Researcher: The target is a type II toxin-antitoxin system HicB family antitoxin from Planctomycetia: MTDLPTTSKKDQPAFGCVVYVSRTESGRAQGRVANLDGVETEGASERDVLSTIVREVRARIAEHMEREEEVPWLDPPAEKGPGEVKRFLPLHL

The starting binder is this nanobody: QLQLVESGGGLVQAGGSMRLSCAASRNLEFFYAGWHRQAPGKQRELVAKILDGSTDYADSVKGRFTISRDNTKNTVYLQMNSLKVEDTAVYYCAAKNLGPGKTYWGQGTQVTVSS

Computed backbone of the complex, before any changes:
Amino acid sequence: MTDLPTTSKKDQPAFGCVVYVSRTESGRAQGRVANLDGVETEGASERDVLSTIVREVRARIAEHMEREEEVPWLDPPAEKGPGEVKRFLPLHL
Amino acid sequence: QLQLVESGGGLVQAGGSMRLSCAASRNLEFFYAGWHRQAPGKQRELVAKILDGSTDYADSVKGRFTISRDNTKNTVYLQMNSLKVEDTAVYYCAAKNLGPGKTYWGQGTQVTVSS
Repeated sequence: MTDLPTTSKKDQPAFGCVVYVSRTESGRAQGRVANLDGVETEGASERDVLSTIVREVRARIAEHMEREEEVPWLDPPAEKGPGEVKRFLPLHL
Repeated sequence: QLQLVESGGGLVQAGGSMRLSCAASRNLEFFYAGWHRQAPGKQRELVAKILDGSTDYADSVKGRFTISRDNTKNTVYLQMNSLKVEDTAVYYCAAKNLGPGKTYWGQGTQVTVSS
């Protein structure tokens, strides 16, 4: 039985990422993951930033699993800064 | 590291309303939070879940039940309207941290709907 609450027949995501998104001074999009250290990027749009972050988070998880290491999730997540907006990203492995 | 305590259950007539509360020992902002129920002889089933204002419901309760939360009080609510005898169950509050996989459960509160 799954440990995650669900109302559907679909499997729940294995993990959830919290991403803080904002704009740079020049108007580009940027983002950082709040519940996993060291993942951040910037790009032309929020969509591009979030897509890159999903890819990078998956790569980090895969690296830790290959090394038989726990993923170093932060609890509590990093605090939101001024000008940042929270985005929630479910991850399917 | 996270304690959940349900309250608000009891006896109610069919067609009536009841509000359940789940008090958490810490802020649930970064948790999936929800309500499950287990009727006698049945498996525990998800009733409703909430994450950052986004809600989802079991088909059997859509339009009748509403999940909500107040992060300033670390509390999750389940408003149950138009109750049916079939809603009789022990109701459990649950929360799951986004990154870590552990689910925390309350001890449950009995809801009994009489005809």

Where do they meet?

Modeller: Every verdict on binding here comes from a predicted interface, and the structures too are computed rather than measured. Numbering runs sequentially along each chain, with no antibody scheme.

The nanobody sits against target strands and neighbouring loops. In CDR3, Leu98 makes a backbone hydrogen bond with target Gly16, Asn97 hydrogen-bonds to target Asp75, and Pro100 rests on target Trp73. In CDR1, Arg26 and Glu29 form salt bridges with target Asp75 and Lys86 respectively, and Phe30 lies against target Val18. Leu51 of CDR2 meets target Phe88.

Researcher: With that design as the incumbent, what does Asn97→Tyr + Thr103→Tyr do?

Modeller: Asn97 bonds to target Asp75, while Thr103, also in CDR3, grazes target Asp3 and Leu4. The pair is predicted to destabilize the complex greatly, leaving no reliable pose. A bulky ring may disrupt the Asp75 bond, but this step cannot separate the substitutions.

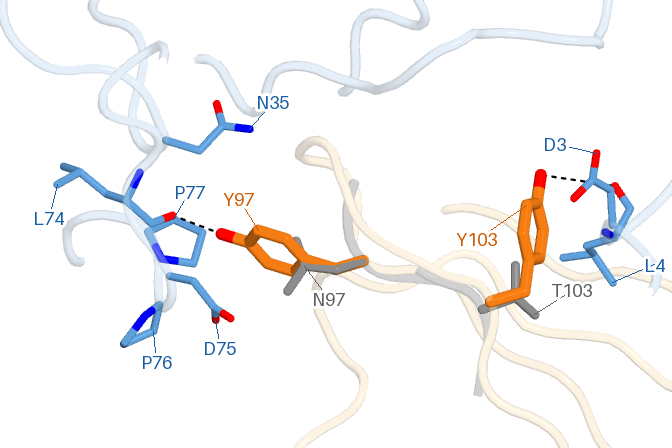
Asn97→Tyr + Thr103→Tyr near target Asp75, Asp3 and Leu4, with old side chains gray, new ones orange and target residues blue. Only one of the repeated predictions is pictured each time, with dashes for its possible hydrogen bonds; only those that persist from model to model count as bonds in the text.

Researcher: What about Phe30→Val?

Modeller: This CDR1 ring lies against target Val18, Pro77 and Lys86. Severe destabilization is predicted, and the binder's placement becomes uncertain. Valine is probably too short to span that patch.

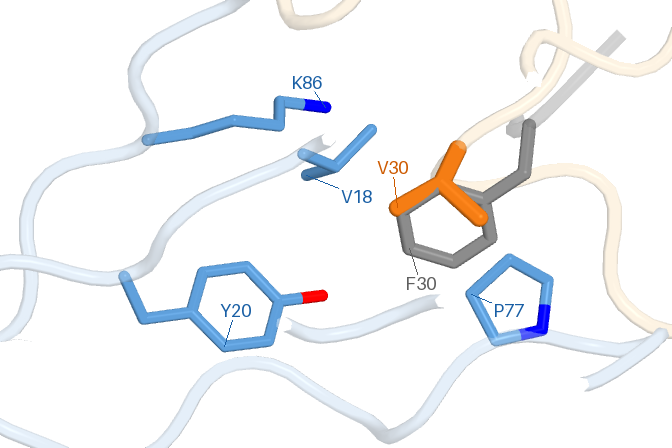
Phe30→Val beside target Val18, Tyr20, Pro77 and Lys86.

Researcher: And Leu98→Tyr?

Modeller: Besides its backbone bond, Leu98 presses against target Gly16 and Phe88. Tyrosine is predicted to destabilize the complex. Those contacts persist and binder His36 reaches target Leu4, but binder Asn97 loses its bond to target Asp75. Accommodating the hydroxyl may disturb the loop.

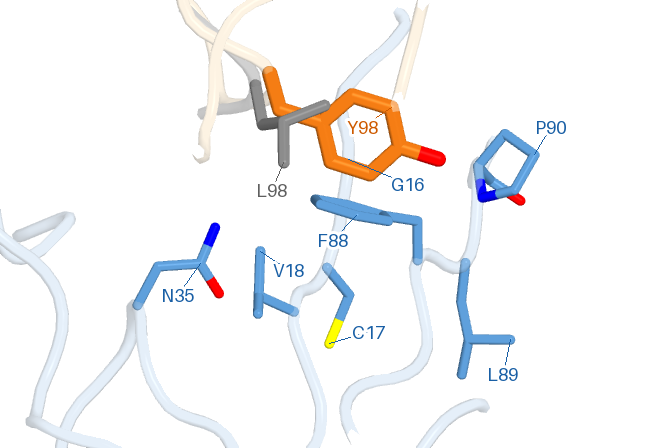
Leu98→Tyr among target Gly16, Val18 and Phe88.

Researcher: How does Leu98→Ala compare?

Modeller: It trims the same leucine at target Gly16 and Phe88, and is predicted to destabilize the complex sharply. No dependable pose emerges, probably because a methyl group buries too little nonpolar surface.

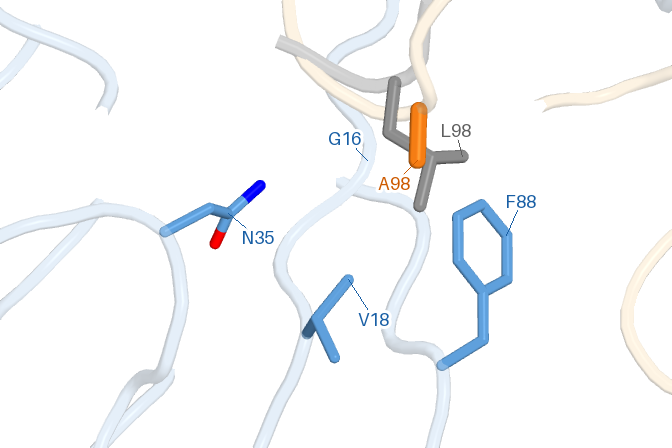
Leu98→Ala near target Gly16, Val18 and Phe88.

Researcher: What happens with Lys96→Leu + Gly99→Ser?

Modeller: In CDR3, Lys96 brushes target Asp3, and Gly99 skims target Phe15, Gly16, Asn35 and Trp73. The prediction is a less stable complex. The binder shifts, with Ser99 hydrogen-bonding to target Asn35 and the Gly16 backbone and leaning on Trp73, which binder Pro100 leaves. The new bonds may not repay that rearrangement, though either substitution could be responsible.

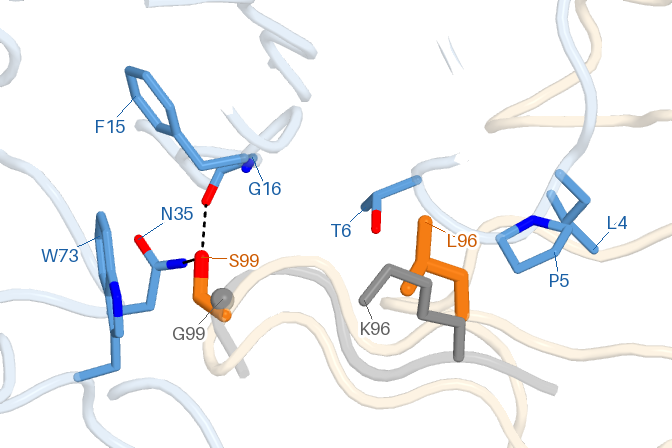
Lys96→Leu + Gly99→Ser with target Pro5, Gly16, Asn35 and Trp73.

Researcher: And Arg26→Tyr?

Modeller: Arg26 pairs with target Asp75. Replacing it is predicted to destabilize the complex heavily, with no trustworthy pose. The likely cause is losing the positive charge opposite that carboxylate.

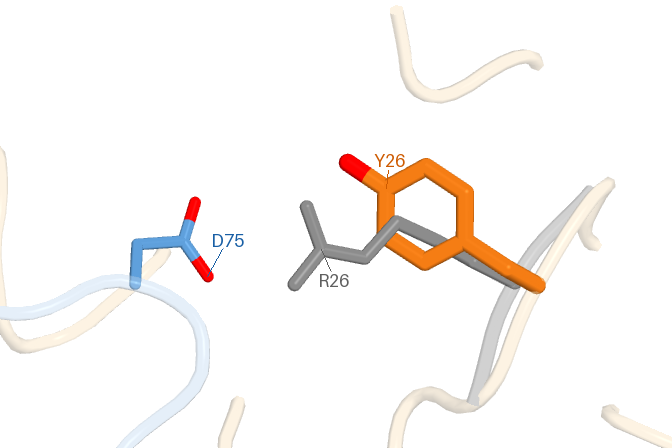
Arg26→Tyr laid onto the earlier design's pose, beside target Asp75.

Researcher: What does Thr103→Tyr do alone?

Modeller: Thr103 only grazes target Asp3 and Leu4, and predicted stability stays about level. The pose shifts, and tyrosine brushes target Gln12. This points to Asn97→Tyr as the likely problem in the first step.

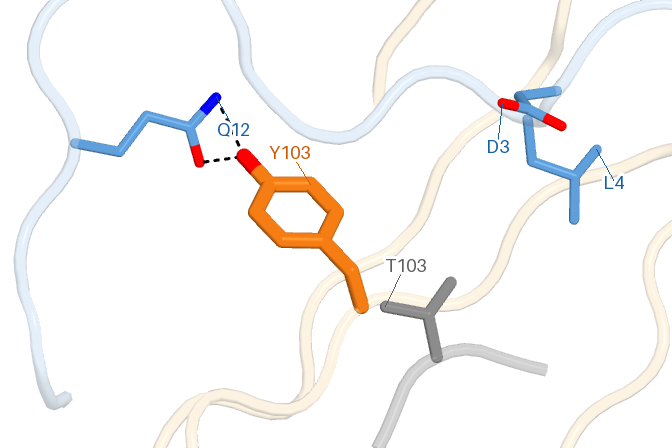
Thr103→Tyr near target Asp3, Leu4 and Gln12.

Researcher: How about Asp56→Ser + Gly101→Asn?

Modeller: Asp56 in CDR2 has no lasting partner, and Gly101 in CDR3 skims target Asp3. The pair is predicted to make little difference. Ser56 stays unengaged and Asn101 just reaches target Ala14, so both seem peripheral.

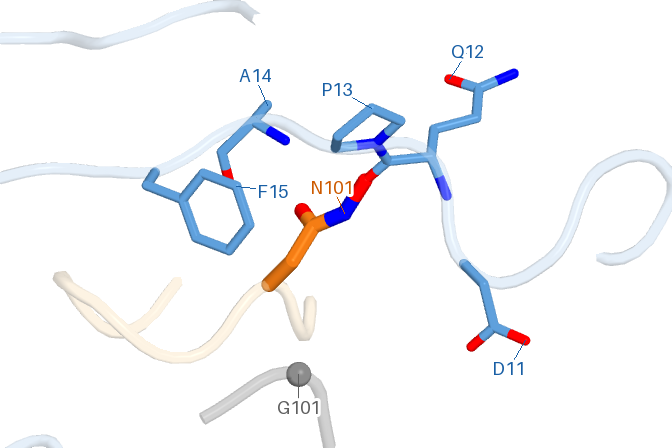
Gly101→Asn near target Pro13, Ala14 and Phe15.

Researcher: And Gly101→Gln?

Modeller: Starting again from glycine's faint contact with target Asp3, predicted stability hardly moves. Glutamine settles against target Ala14 and Phe15, and binder His36 meets target Leu4. The contacts do not explain why nothing is gained.

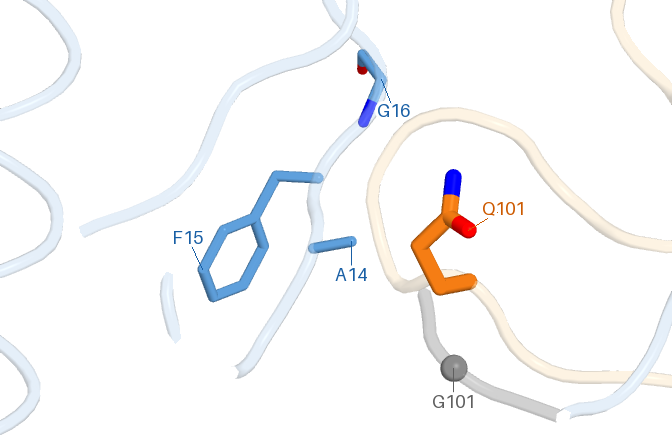
Gly101→Gln beside target Ala14, Phe15 and Gly16.

Researcher: What of Gly101→Pro?

Modeller: This replaces the same glycine near target Asp3, and is predicted neither to stabilize nor to destabilize the complex appreciably. Proline lies against target Phe15 and Trp73. The position apparently accepts flexible and rigid residues alike.

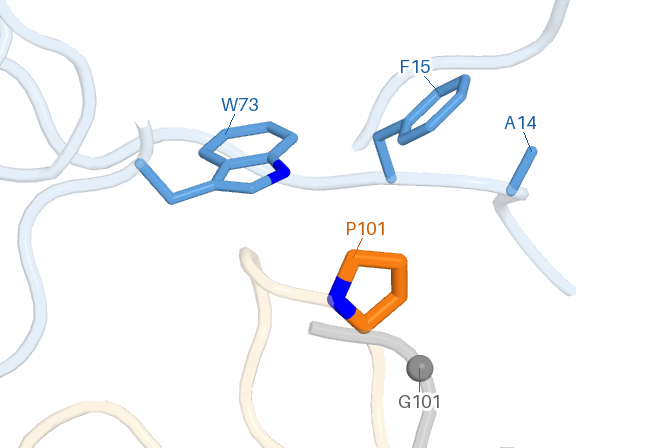
Gly101→Pro beside target Ala14, Phe15 and Trp73.

Researcher: What follows from Ala58→Lys + Leu98→Asp?

Modeller: Ala58 in CDR2 makes no consistent contact, whereas Leu98 engages target Gly16 and Phe88. A large loss of stability is predicted, with no convincing pose. Burying a charge at 98 is the likelier cause, although it is not isolated here.

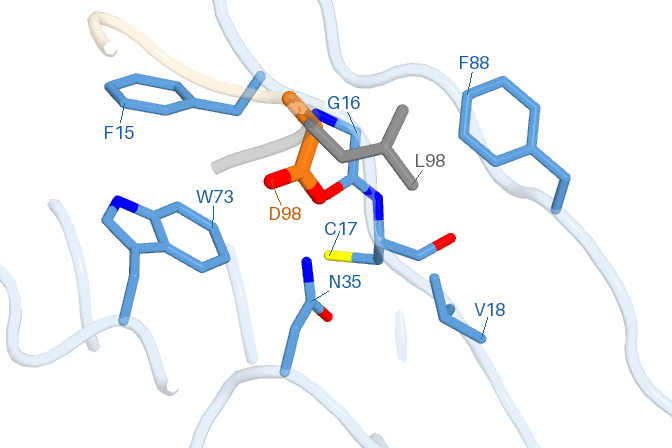
Leu98→Asp laid onto the earlier design's pose, among target Gly16, Val18 and Phe88.

Researcher: And Gly99→Met?

Modeller: Gly99 lightly contacts target Phe15, Gly16, Asn35 and Trp73. Methionine is predicted to destabilize the complex severely, and the binder cannot be placed reliably. There is probably little room for a side chain here.

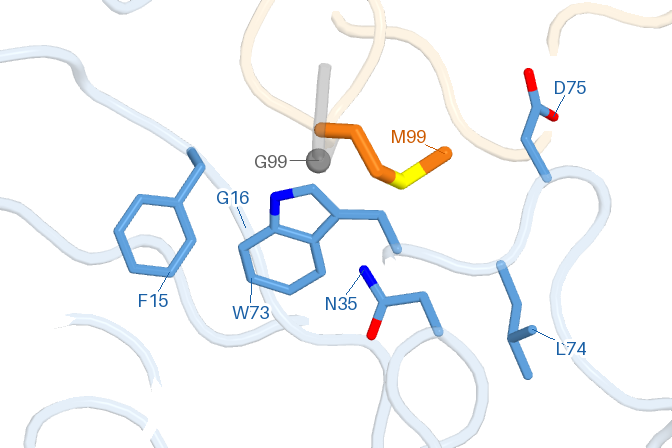
Gly99→Met among target Phe15, Gly16, Asn35 and Trp73.

Researcher: What about Tyr32→Leu?

Modeller: Tyr32 in CDR1 grazes target Pro13 and Pro90. The complex is predicted to be about as stable as before. The binder shifts and leucine finds no regular partner, suggesting that the ring contributes little. The starting design remains the incumbent.

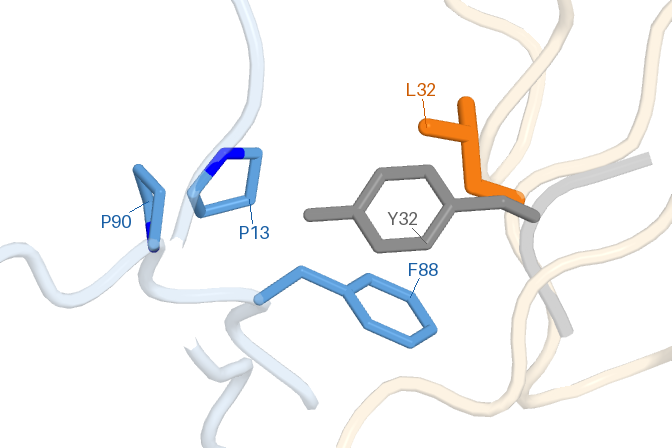
Tyr32→Leu near target Pro13, Phe88 and Pro90.

Researcher: How does Gly53→Asp + Leu98→Phe fare?

Modeller: Gly53 in CDR2 has no settled contact, while Leu98 sits against target Gly16 and Phe88. The pair is predicted to stabilize the complex and becomes the incumbent. In a shifted pose, Phe98 keeps those contacts and the backbone bond, and adds target Cys17, Val18, Leu89 and Pro90. Asp53 stays unengaged. The ring plausibly fills this nonpolar patch better than leucine, without tyrosine's polar hydroxyl, though neither substitution is tested alone.

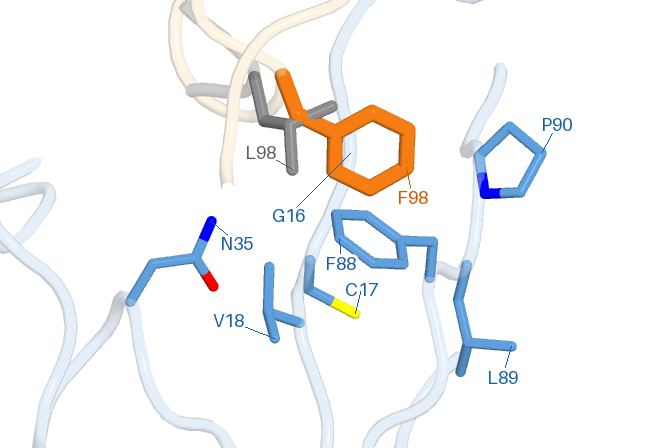
Leu98→Phe among target Gly16, Cys17, Val18, Phe88, Leu89 and Pro90.

Researcher: From there, what does Arg26→Ser + Asp56→Ser do?

Modeller: Arg26 still bridges to target Asp75, and Asp56 has no regular partner. Together the substitutions are predicted to destabilize the complex greatly. Neither serine engages the target and the pose moves, so that binder Lys49 meets target Leu4 while binder Phe98 loses target Val18. As with tyrosine at 26, the missing salt bridge is the main suspect.

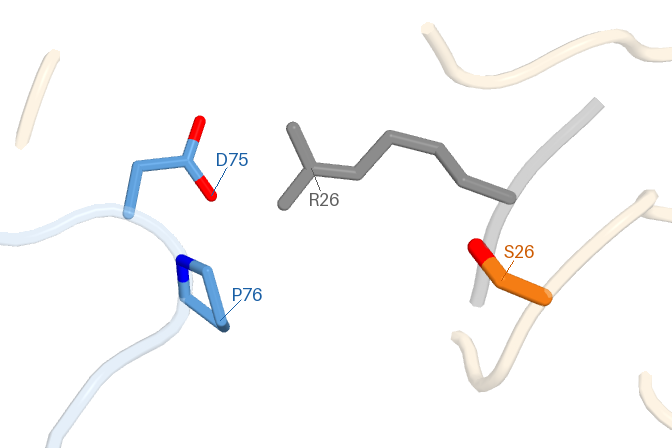
Arg26→Ser near target Asp75 and Pro76.

Researcher: And Pro100→Ser?

Modeller: Pro100 rests on target Trp73. Serine is predicted to stabilize the complex greatly and is carried into the new incumbent. It also rests on Trp73, in a shifted pose, so that contact does not explain the gain. Releasing proline's backbone constraint may let CDR3 fit the target strand better.

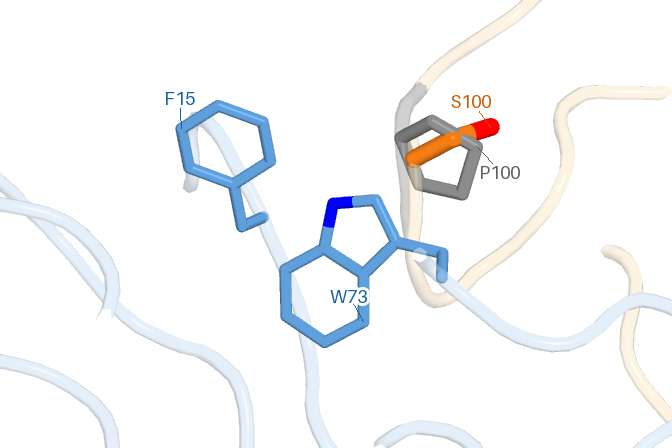
Pro100→Ser beside target Phe15 and Trp73.

Researcher: What about Lys96→Leu + Phe98→Ala?

Modeller: Lys96 now forms a salt bridge with target Asp3, and Phe98 spans target Gly16 to Val18 and Phe88 to Pro90. Strong destabilization is predicted. Leu96 meets target Leu4 instead, while Ala98 retains only the backbone bond and the Phe88 contact. Lost charge pairing and lost nonpolar burial may both contribute.

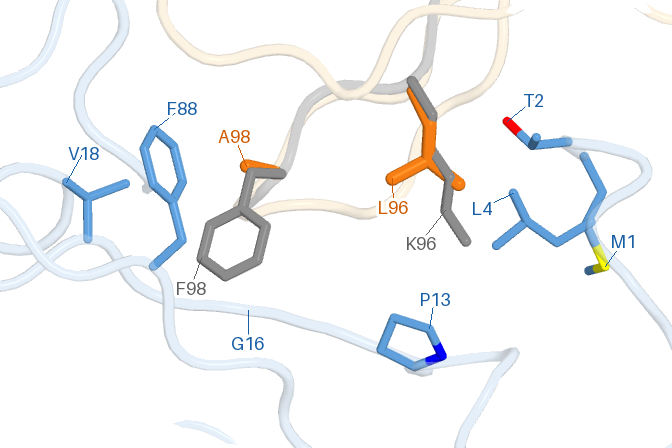
Lys96→Leu + Phe98→Ala with target Leu4, Gly16, Val18 and Phe88.

Researcher: And Phe98→Asp?

Modeller: This replaces the ring lying across those same target strands. It is predicted to destabilize the complex severely, leaving no credible pose. A carboxylate probably pays dearly for shedding water in such nonpolar surroundings.

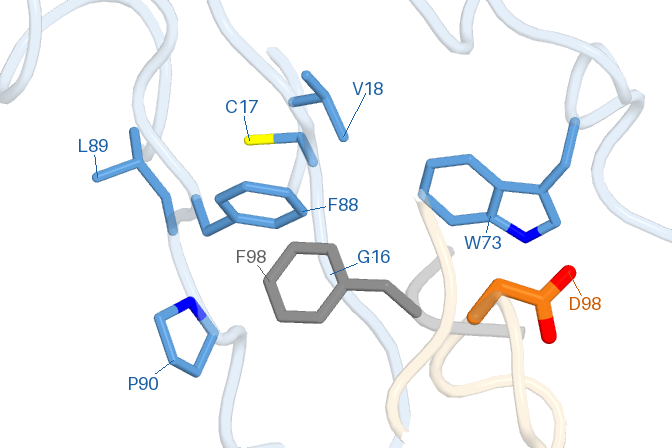
Phe98→Asp laid onto the earlier design's pose, among target Val18, Phe88 and Pro90.

Researcher: What does Phe98→Pro + Gly99→Ser do?

Modeller: In the incumbent, both residues make backbone hydrogen bonds with target Gly16, and Phe98 covers the nonpolar patch. The prediction is a far less stable complex, with the pose unresolved. Proline lacks both the aromatic ring and a backbone NH, and serine may crowd the strand, but their effects cannot be separated.

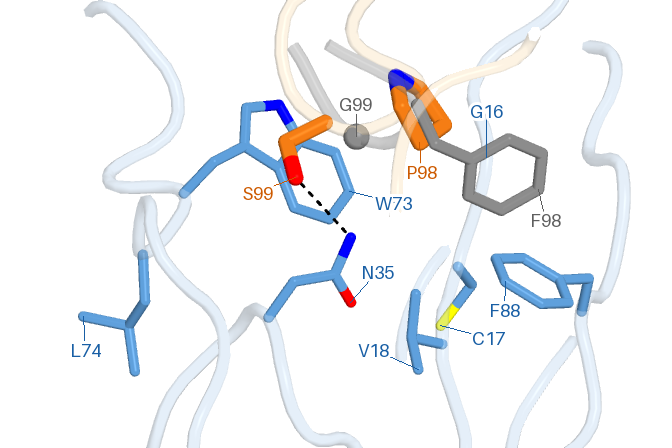
Phe98→Pro + Gly99→Ser among target Gly16, Asn35, Trp73 and Phe88.

Researcher: Which design is best overall?

Modeller: The one carrying Gly53→Asp + Leu98→Phe + Pro100→Ser, whose confidently modelled complex is predicted to be far more stable than the starting one: QLQLVESGGGLVQAGGSMRLSCAASRNLEFFYAGWHRQAPGKQRELVAKILDDSTDYADSVKGRFTISRDNTKNTVYLQMNSLKVEDTAVYYCAAKNFGSGKTYWGQGTQVTVSS

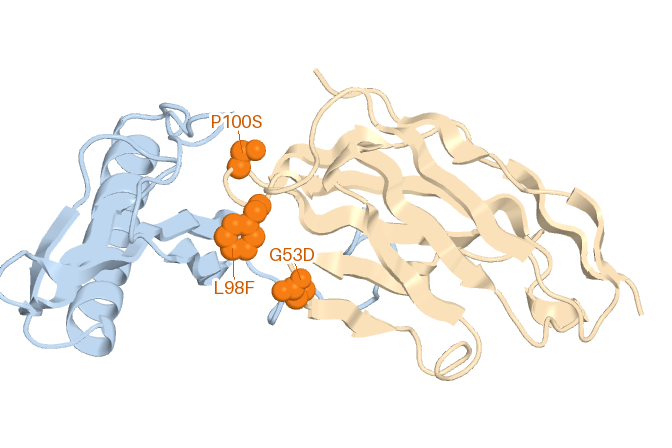
The whole final complex, with the target pale blue, the binder pale orange and the side chains of Gly53→Asp + Leu98→Phe + Pro100→Ser as orange spheres.

Researcher: So what does this target want from a binder?

Modeller: The predictions favor a CDR3 whose backbone bonds to target Gly16, with phenylalanine at 98 covering the patch around target Val18 and Phe88. They favor glycine at 99, serine over proline at 100 beside target Trp73, and probably keeping asparagine at 97. Position 30 appears to need a large nonpolar side chain against target Val18 and Pro77.

Around that core they favor complementary charges, most clearly binder Arg26 opposite target Asp75. The final model also pairs binder Lys96 with target Asp3, and binder Glu29 and Asp52 with target Lys86, though no step isolates those bridges.

The predictions argue against small, charged or hydroxyl-bearing residues at 98, probably proline there too, added bulk at 99, a smaller residue at 30 and losing the charge at 26. Binder positions 32, 101 and 103 tolerate the substitutions tried, but extra contacts at 101 bring no predicted gain.